# Side-chain changes in a minibinder against HopPmaJ(Pto)

The target was the bacterial type III effector HopPmaJ(Pto).

Target sequence: MHQEPFLQALRQAPEGQTFQATQAFIDTAFHYRPTRFSNGPLVNEAGKNEGSCKIFAMALLLGLSESECLQCFGDYYRIDVLDNPQAKDHANIRQFIKTGYAGLQFDEPALRLRNSPESR

Starting binder sequence: SSAAEEFLEFVLSLLGELPPGHKYAQKARALYEKIMSRDDKKPSKKEYDELWDLVWFGPQDLRREEAAARR

Co-folded model of the target and the binder:
Amino acid sequence: MHQEPFLQALRQAPEGQTFQATQAFIDTAFHYRPTRFSNGPLVNEAGKNEGSCKIFAMALLLGLSESECLQCFGDYYRIDVLDNPQAKDHANIRQFIKTGYAGLQFDEPALRLRNSPESR
Amino acid sequence: SSAAEEFLEFVLSLLGELPPGHKYAQKARALYEKIMSRDDKKPSKKEYDELWDLVWFGPQDLRREEAAARR
């Protein structure tokens, strides 16, 4: 499975995971469909906050812990959010720290496997 | 390996994460066994869509149930 090298790298060195590497893995492994999703009280319309949409969807599908999910945001989490607790940027990351997966709800699947059986 | 094999391995991995008595696990396993009983081991479009919905919603519902149990 092409997800295994990604999972191994994340689990062996979680604080080395970058946002760019995570997005590249998602785009390689999945077909993305812009999807409306809620994150606690935050409502993200389809096509908005697509980086968060992709990461949260991938994390749910792969069974990542909430900590592993946050590490997939890279420096947006580790620097922008953690070093600046009073800032208001990256609202979806900040909200996920509060409510985790229990606060996430997608209207429809945001990700499907890129190499689906229907396509051959 | 084929796209069908990759999909079904992903489904089986997720079935290992759900409790065996969970409604989504029971339905997904029944569909998985039906597909694996055929010679080509390829899901139809309907079977693929149904299984992906279970893969997508199953873990989410489990995590929400666990969070509700904390409260």

All structures and effects on binding described here were computed, not measured.

## A3P+G16E+Y48E+W56F

Upon A3P+G16E+Y48E+W56F, the complex was predicted to form more readily. The binder's smaller F56 retained tryptophan's contacts with target A57, L61, F106 and P109, but released E108 and A110. Binder position 3 shifted from target N115 to S119 and R120, position 48 largely disengaged, and position 16 stayed outside the interface. Binder D53 also gained a salt bridge to target R112.

Phenylalanine may have fitted the hydrophobic patch better, although its contribution was not isolated. This variant became the parent sequence, the basis for further changes.

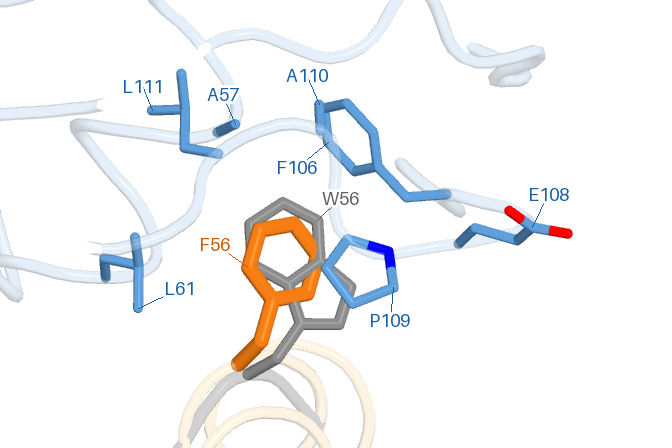
W56F beside target L61, F106 and P109, with the old side chain gray, the new one orange and target residues blue. Throughout, dashed lines are the polar contacts of just the one model drawn; the text goes by what most predictions agree on, which may be fewer bonds.

## P3A+S44T+F56W

The computed outcome of P3A+S44T+F56W was a greatly destabilized complex. In the parent sequence, P3 had touched target S119 and R120, F56 had occupied the hydrophobic patch, and S44 had lacked a lasting contact. The variant could not be placed reliably, so no new contacts explained the loss. It was discarded.

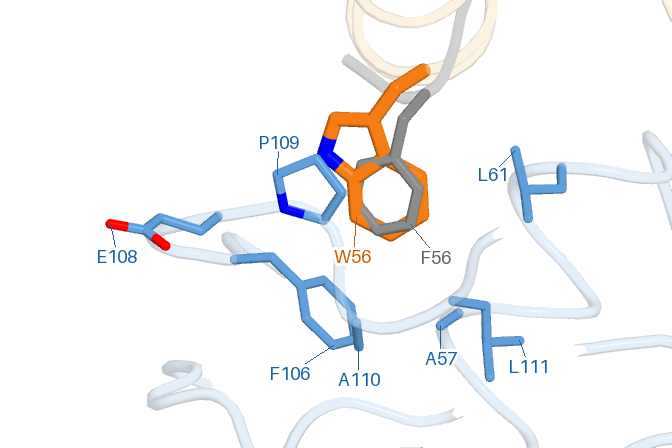
F56W near target A57, L61 and F106.

## E48V+F56L+F57Y+Q60L

For predicted binding, E48V+F56L+F57Y+Q60L was strongly detrimental. No dependable binding geometry emerged. Binder F56, F57 and Q60, all in helix 3, had gathered around target F106. Leucine's side chain cannot reproduce the hydrogen bond from Q60 to that residue's backbone, which was one plausible cost. The parent sequence was kept.

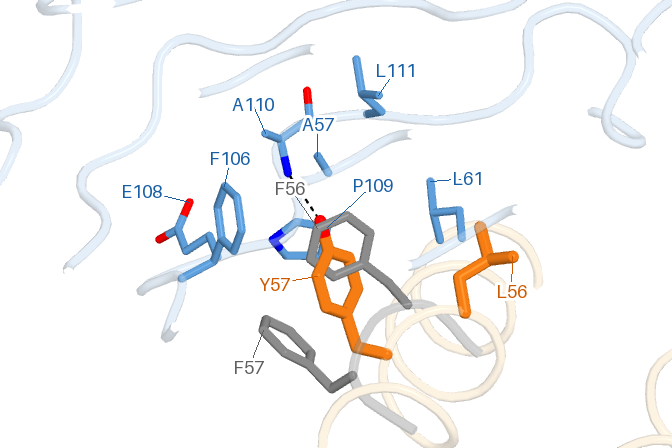
F57Y and F56L near target F106, E108 and P109.

## W52L+F56W+F57W

For the W52L+F56W+F57W variant, predicted affinity fell far below that of the parent sequence. Binder W52 had lain against target F30, L61, P109 and L111 through L113, hydrogen-bonding to the L111 backbone. Leucine offers neither the broad ring nor its donor, and larger rings nearby presumably could not compensate. The variant's placement was uncertain, and it was dropped.

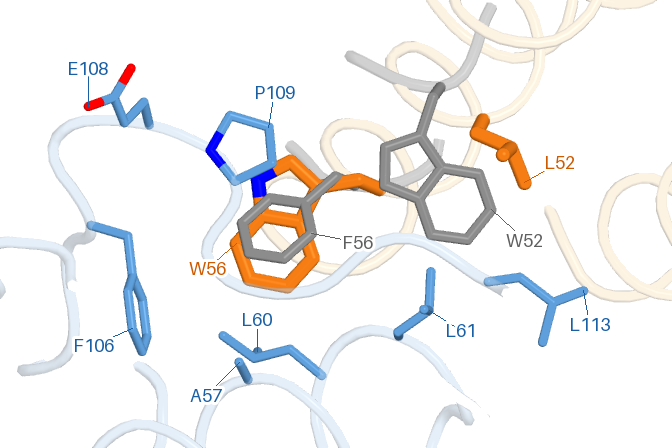
F56W and W52L beside target L61, P109 and L113.

## F7Y+F56D+R63M

Upon F7Y+F56D+R63M, the modelled complex formed far less readily. Binder F7 had rested on target L113, and binder R63 on target Y101. Aspartate at binder position 56 would bring a charge against a nonpolar patch, a likely penalty, though no trustworthy structure showed it. None of these changes was kept.

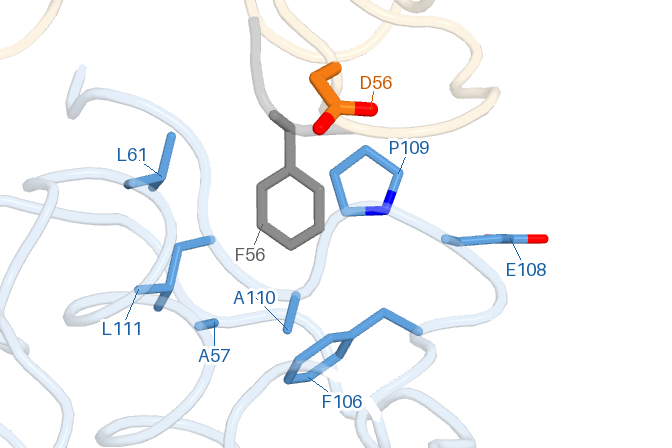
F56D, overlaid on the parent's pose, near target A57, L61 and F106.

## E48D+F57K+Q60L

E48D+F57K+Q60L greatly destabilized the predicted complex and was rejected. Binder F57 had covered target F106 through P109, beside the backbone hydrogen bond made by binder Q60. Losing both a flat ring and an amide may have loosened this edge of the interface, but the new arrangement remained unresolved.

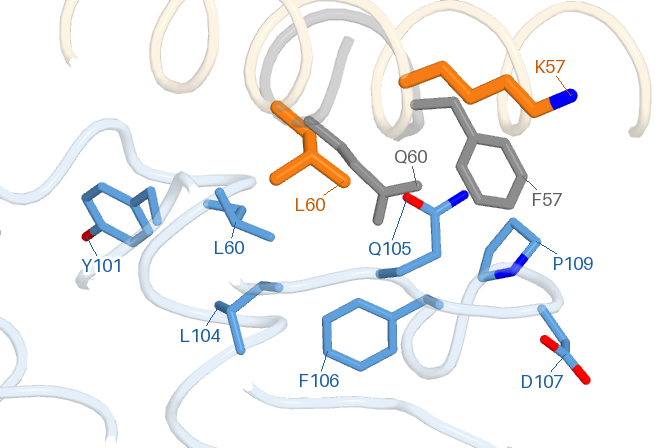
Q60L and F57K near target Q105, F106 and D107.

## P3H+E48L+R64F

For modelled binding, P3H+E48L+R64F was highly detrimental, and the parent sequence stood. Binder R64 had hydrogen-bonded to the backbone of target A102 and L104, which a phenyl ring cannot do. That loss may have mattered, but the variant had no credible placement, and the changes facing the target's C-terminal tail could also have contributed.

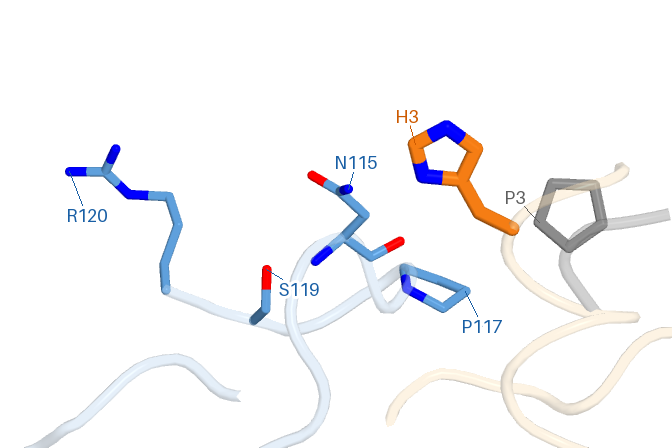
P3H beside target N115, S119 and R120.

## L18I+S37A+F56W

For the L18I+S37A+F56W variant, computed affinity fell steeply relative to the parent sequence. Binder positions 18 and 37 had no persistent target contact before or after. W56 kept the phenylalanine's partners and added target A110, but binder F57 lost target F106, while binder Q60 lost both its packing against target Q105 and its backbone hydrogen bond.

The bulkier ring probably disturbed its neighbors, although the other changes could have acted through the binder's fold. The variant was set aside.

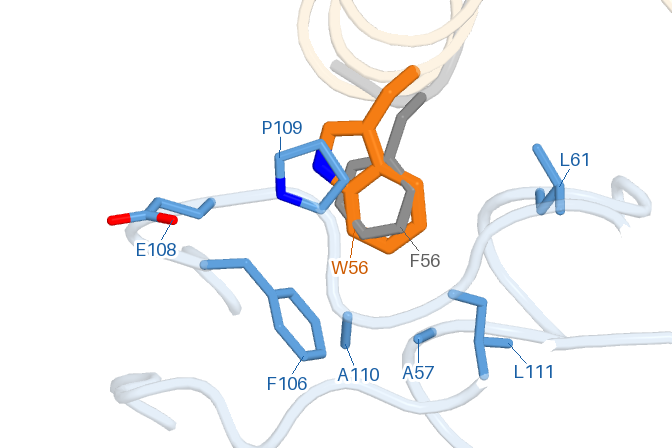
F56W near target F106, P109 and A110.

## F7V+E48R+D53N+R63M

Upon F7V+E48R+D53N+R63M, the complex was expected to form much less readily. The changes shrank the binder side chain facing target L113, neutralized a salt-bridge partner of target R112 and replaced the arginine lying on target Y101. Without a reliable model of the complex, the cause remained open. Nothing was carried forward.

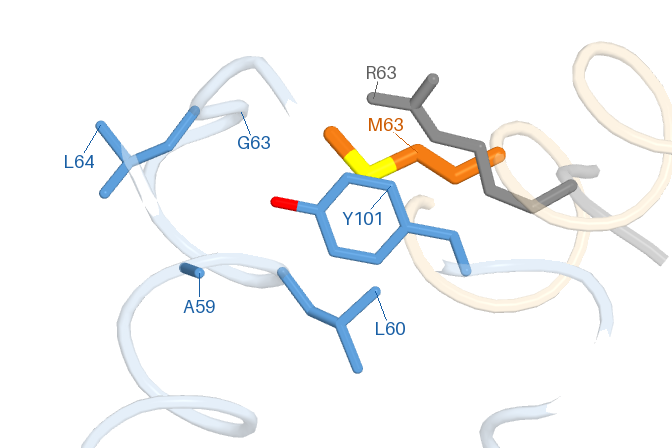
R63M beside target L60, G63 and Y101.

## F10Y+E48P+F57M

The predicted outcome of F10Y+E48P+F57M was a less stable complex. Binder Y10 hydrogen-bonded to target Q3 and reached M1, but gave up F30 and L62. Binder M57 retained only target E108, while binder P48 and F7 met target P117. The gains apparently did not repay the lost nonpolar packing, and proline may have strained helix 3. The parent sequence was retained.

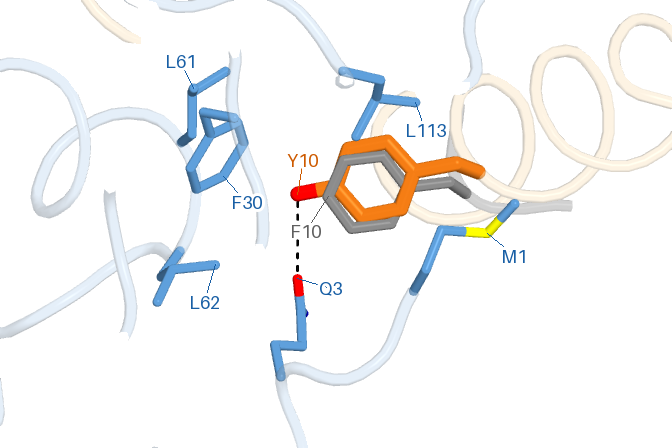
F10Y among target Q3, F30, L62 and L113.

## E48Q+V55L+F56L+A67W

For computed binding, E48Q+V55L+F56L+A67W was severely detrimental. Binder E48, V55 and A67 had only grazed the target, whereas F56 had been well engaged. Removing its ring, or crowding target L61 and A102 with larger side chains, might explain the result, but no convincing structure was obtained. The variant was dropped.

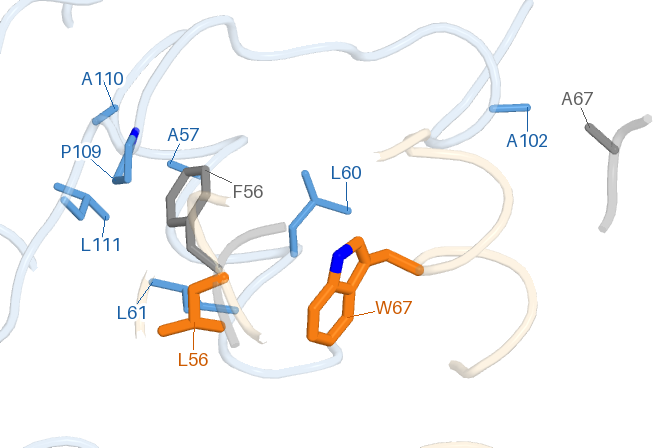
F56L and A67W, superimposed on the parent's pose, near target L61, A102 and P109.

## E48D+D49N+F56Y

For the E48D+D49N+F56Y variant, predicted affinity fell sharply, so the parent sequence remained. D49N removed a charge that had paired with target R112, and F56Y added a hydroxyl at the hydrophobic patch. Burying a hydroxyl without a partner is costly, but the variant's uncertain geometry left that explanation tentative.

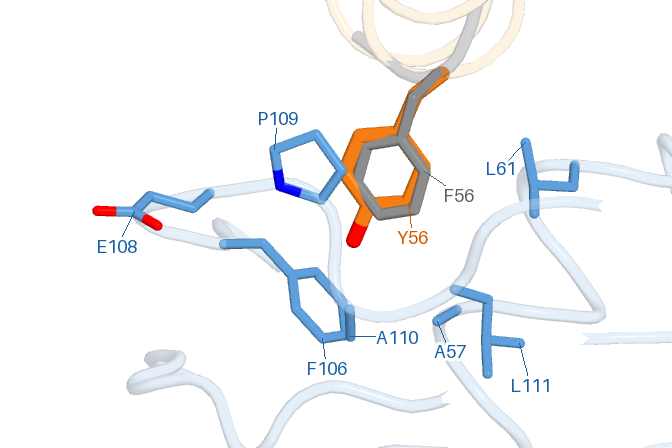
F56Y beside target A57, L61 and F106.

## D39P+K45A+P59V

Upon D39P+K45A+P59V, the complex was predicted to form far more readily. The changed binder residues hardly met the target: loop position 39 remained out of contact, A45 newly brushed target S119, and V59 touched target L60 less than proline had. Elsewhere, binder Q60 gained packing against target L60, binder R63 hydrogen-bonded to that residue's backbone, and binder D53 reached target P109. Binder F56 and F57 lost target A57 and F106, respectively.

Proline interrupts helical hydrogen bonding, so replacing it may have let helix 3 settle better, while P39 may have stiffened its loop. Neither effect was isolated. All three changes entered the new parent sequence.

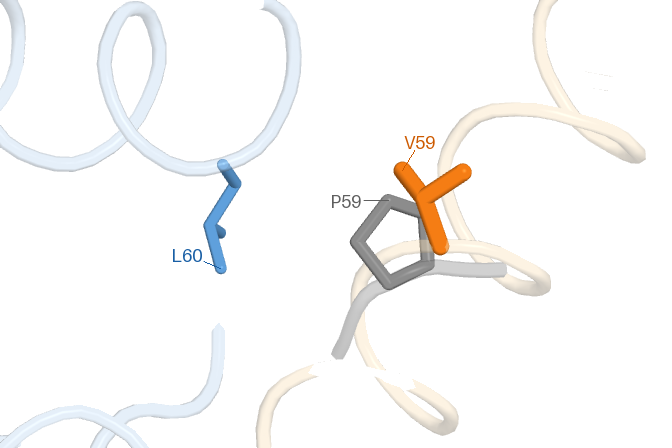
P59V beside target L60.

## E6V+F10A+L14R+F57V

E6V+F10A+L14R+F57V destabilized the modelled complex and was not adopted. Binder F10 had contacted target Q3, L61, L62 and L113, whereas alanine merely skimmed L113. Binder V57 lost target D107 through P109, and binder R14 exchanged packing on target L61 for a backbone hydrogen bond. The smaller side chains probably left too much surface uncovered.

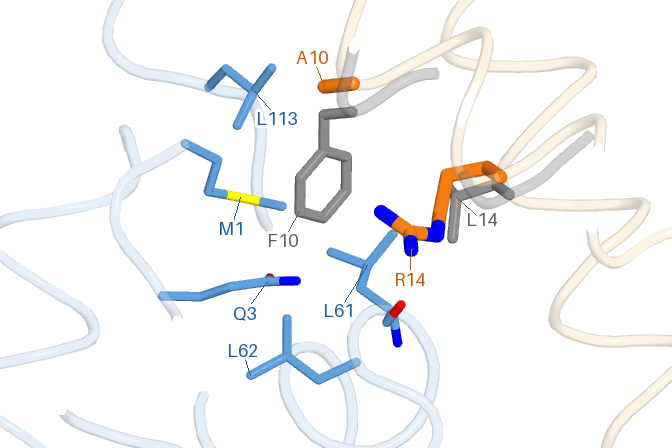
F10A and L14R near target L61, L62 and L113.

## E48Q+D49E+D53T

For predicted binding, E48Q+D49E+D53T was roughly neutral. Binder T53 still touched target P109 but lost the salt bridge to target R112, while binder E49 preserved its own. Binder Q48 only brushed target N115. An acid at position 49 therefore seemed sufficient in this setting. The parent sequence was left unchanged.

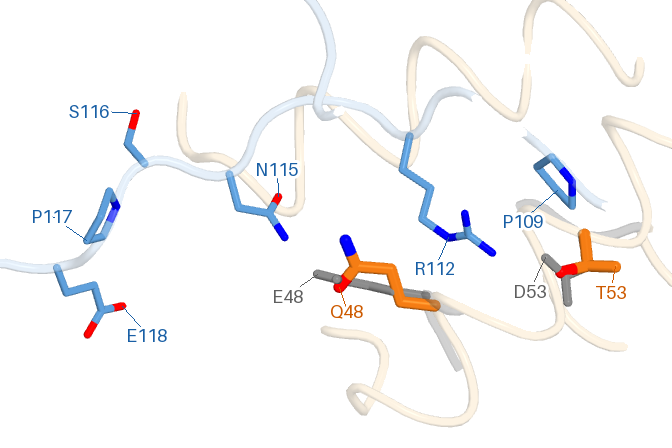
D53T and E48Q near target P109, R112 and N115.

## P3M+E6I+W52Q+R64M

For the P3M+E6I+W52Q+R64M variant, expected affinity fell far below the parent's. Binder Q52 touched target R112 and hydrogen-bonded to the L113 backbone, but lacked tryptophan's contacts with L61, P109 and L111. Binder M64 lay against target A102 and Q105 without arginine's backbone hydrogen bonds. Both losses plausibly contributed, and the variant was rejected.

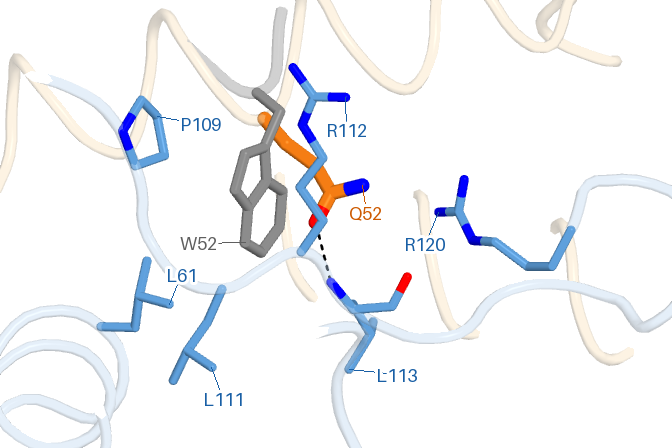
W52Q among target L61, L111, R112 and L113.

## E16G+A25G+S44T+E48S

E16G+A25G+S44T+E48S left the computed stability of the complex about unchanged. None of the replaced binder residues had held a steady target contact. Afterward, binder S48 grazed target P117 and binder P43 rested against it, suggesting that these peripheral contacts offered little. The changes were not carried forward.

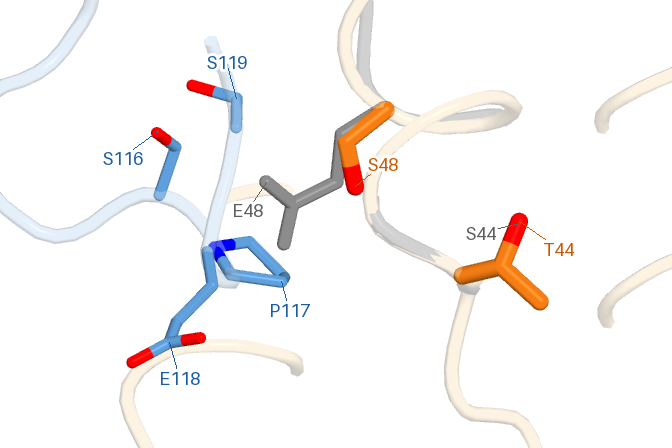
E48S and S44T near target S116, P117 and S119.

## What the target asks of a binder

The best design carried A3P+G16E+D39P+K45A+Y48E+W56F+P59V. It had a confidently modelled interface and was predicted to bind far better than the starting sequence.

Final binder sequence: SSPAEEFLEFVLSLLEELPPGHKYAQKARALYEKIMSRPDKKPSAKEEDELWDLVFFGVQDLRREEAAARR

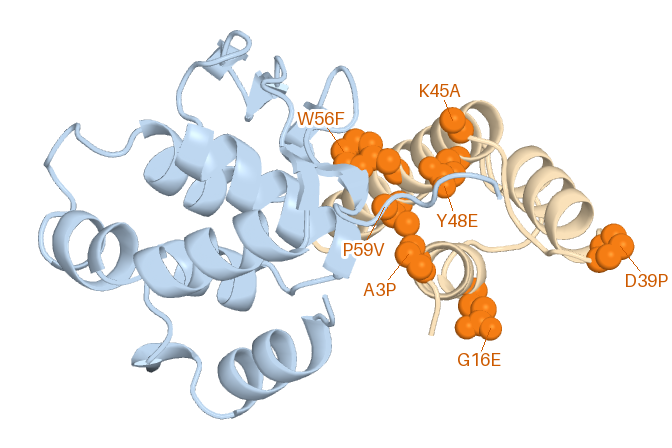
The whole final complex, with the target pale blue, the binder pale orange and side chains that differ from the start as orange spheres.

Because changes came in groups, preferences at individual positions remain inferences. The predictions favored an aromatic center on binder helix 3: tryptophan at 52 to cover target L61, P109 and L113 and bond to the L111 backbone, phenylalanine at 56 against target L61, F106 and P109, and phenylalanine at 57 alongside. From helix 1, binder F7, F10 and L14 extended this nonpolar surface.

Around the center, the models favored an acid near target R112, supplied by binder D49 and D53, and side chains able to hydrogen-bond to the target backbone, supplied by binder Q60, R63, R64 and R71. Binder positions 16, 44 and 48 appeared more tolerant.

The predictions disfavored variants that shrank the aromatic side chains, removed the donors at 60 or 64, or replaced F56 with a larger, aliphatic, polar or charged residue. They also suggested keeping proline out of the helix that carries most of the interface.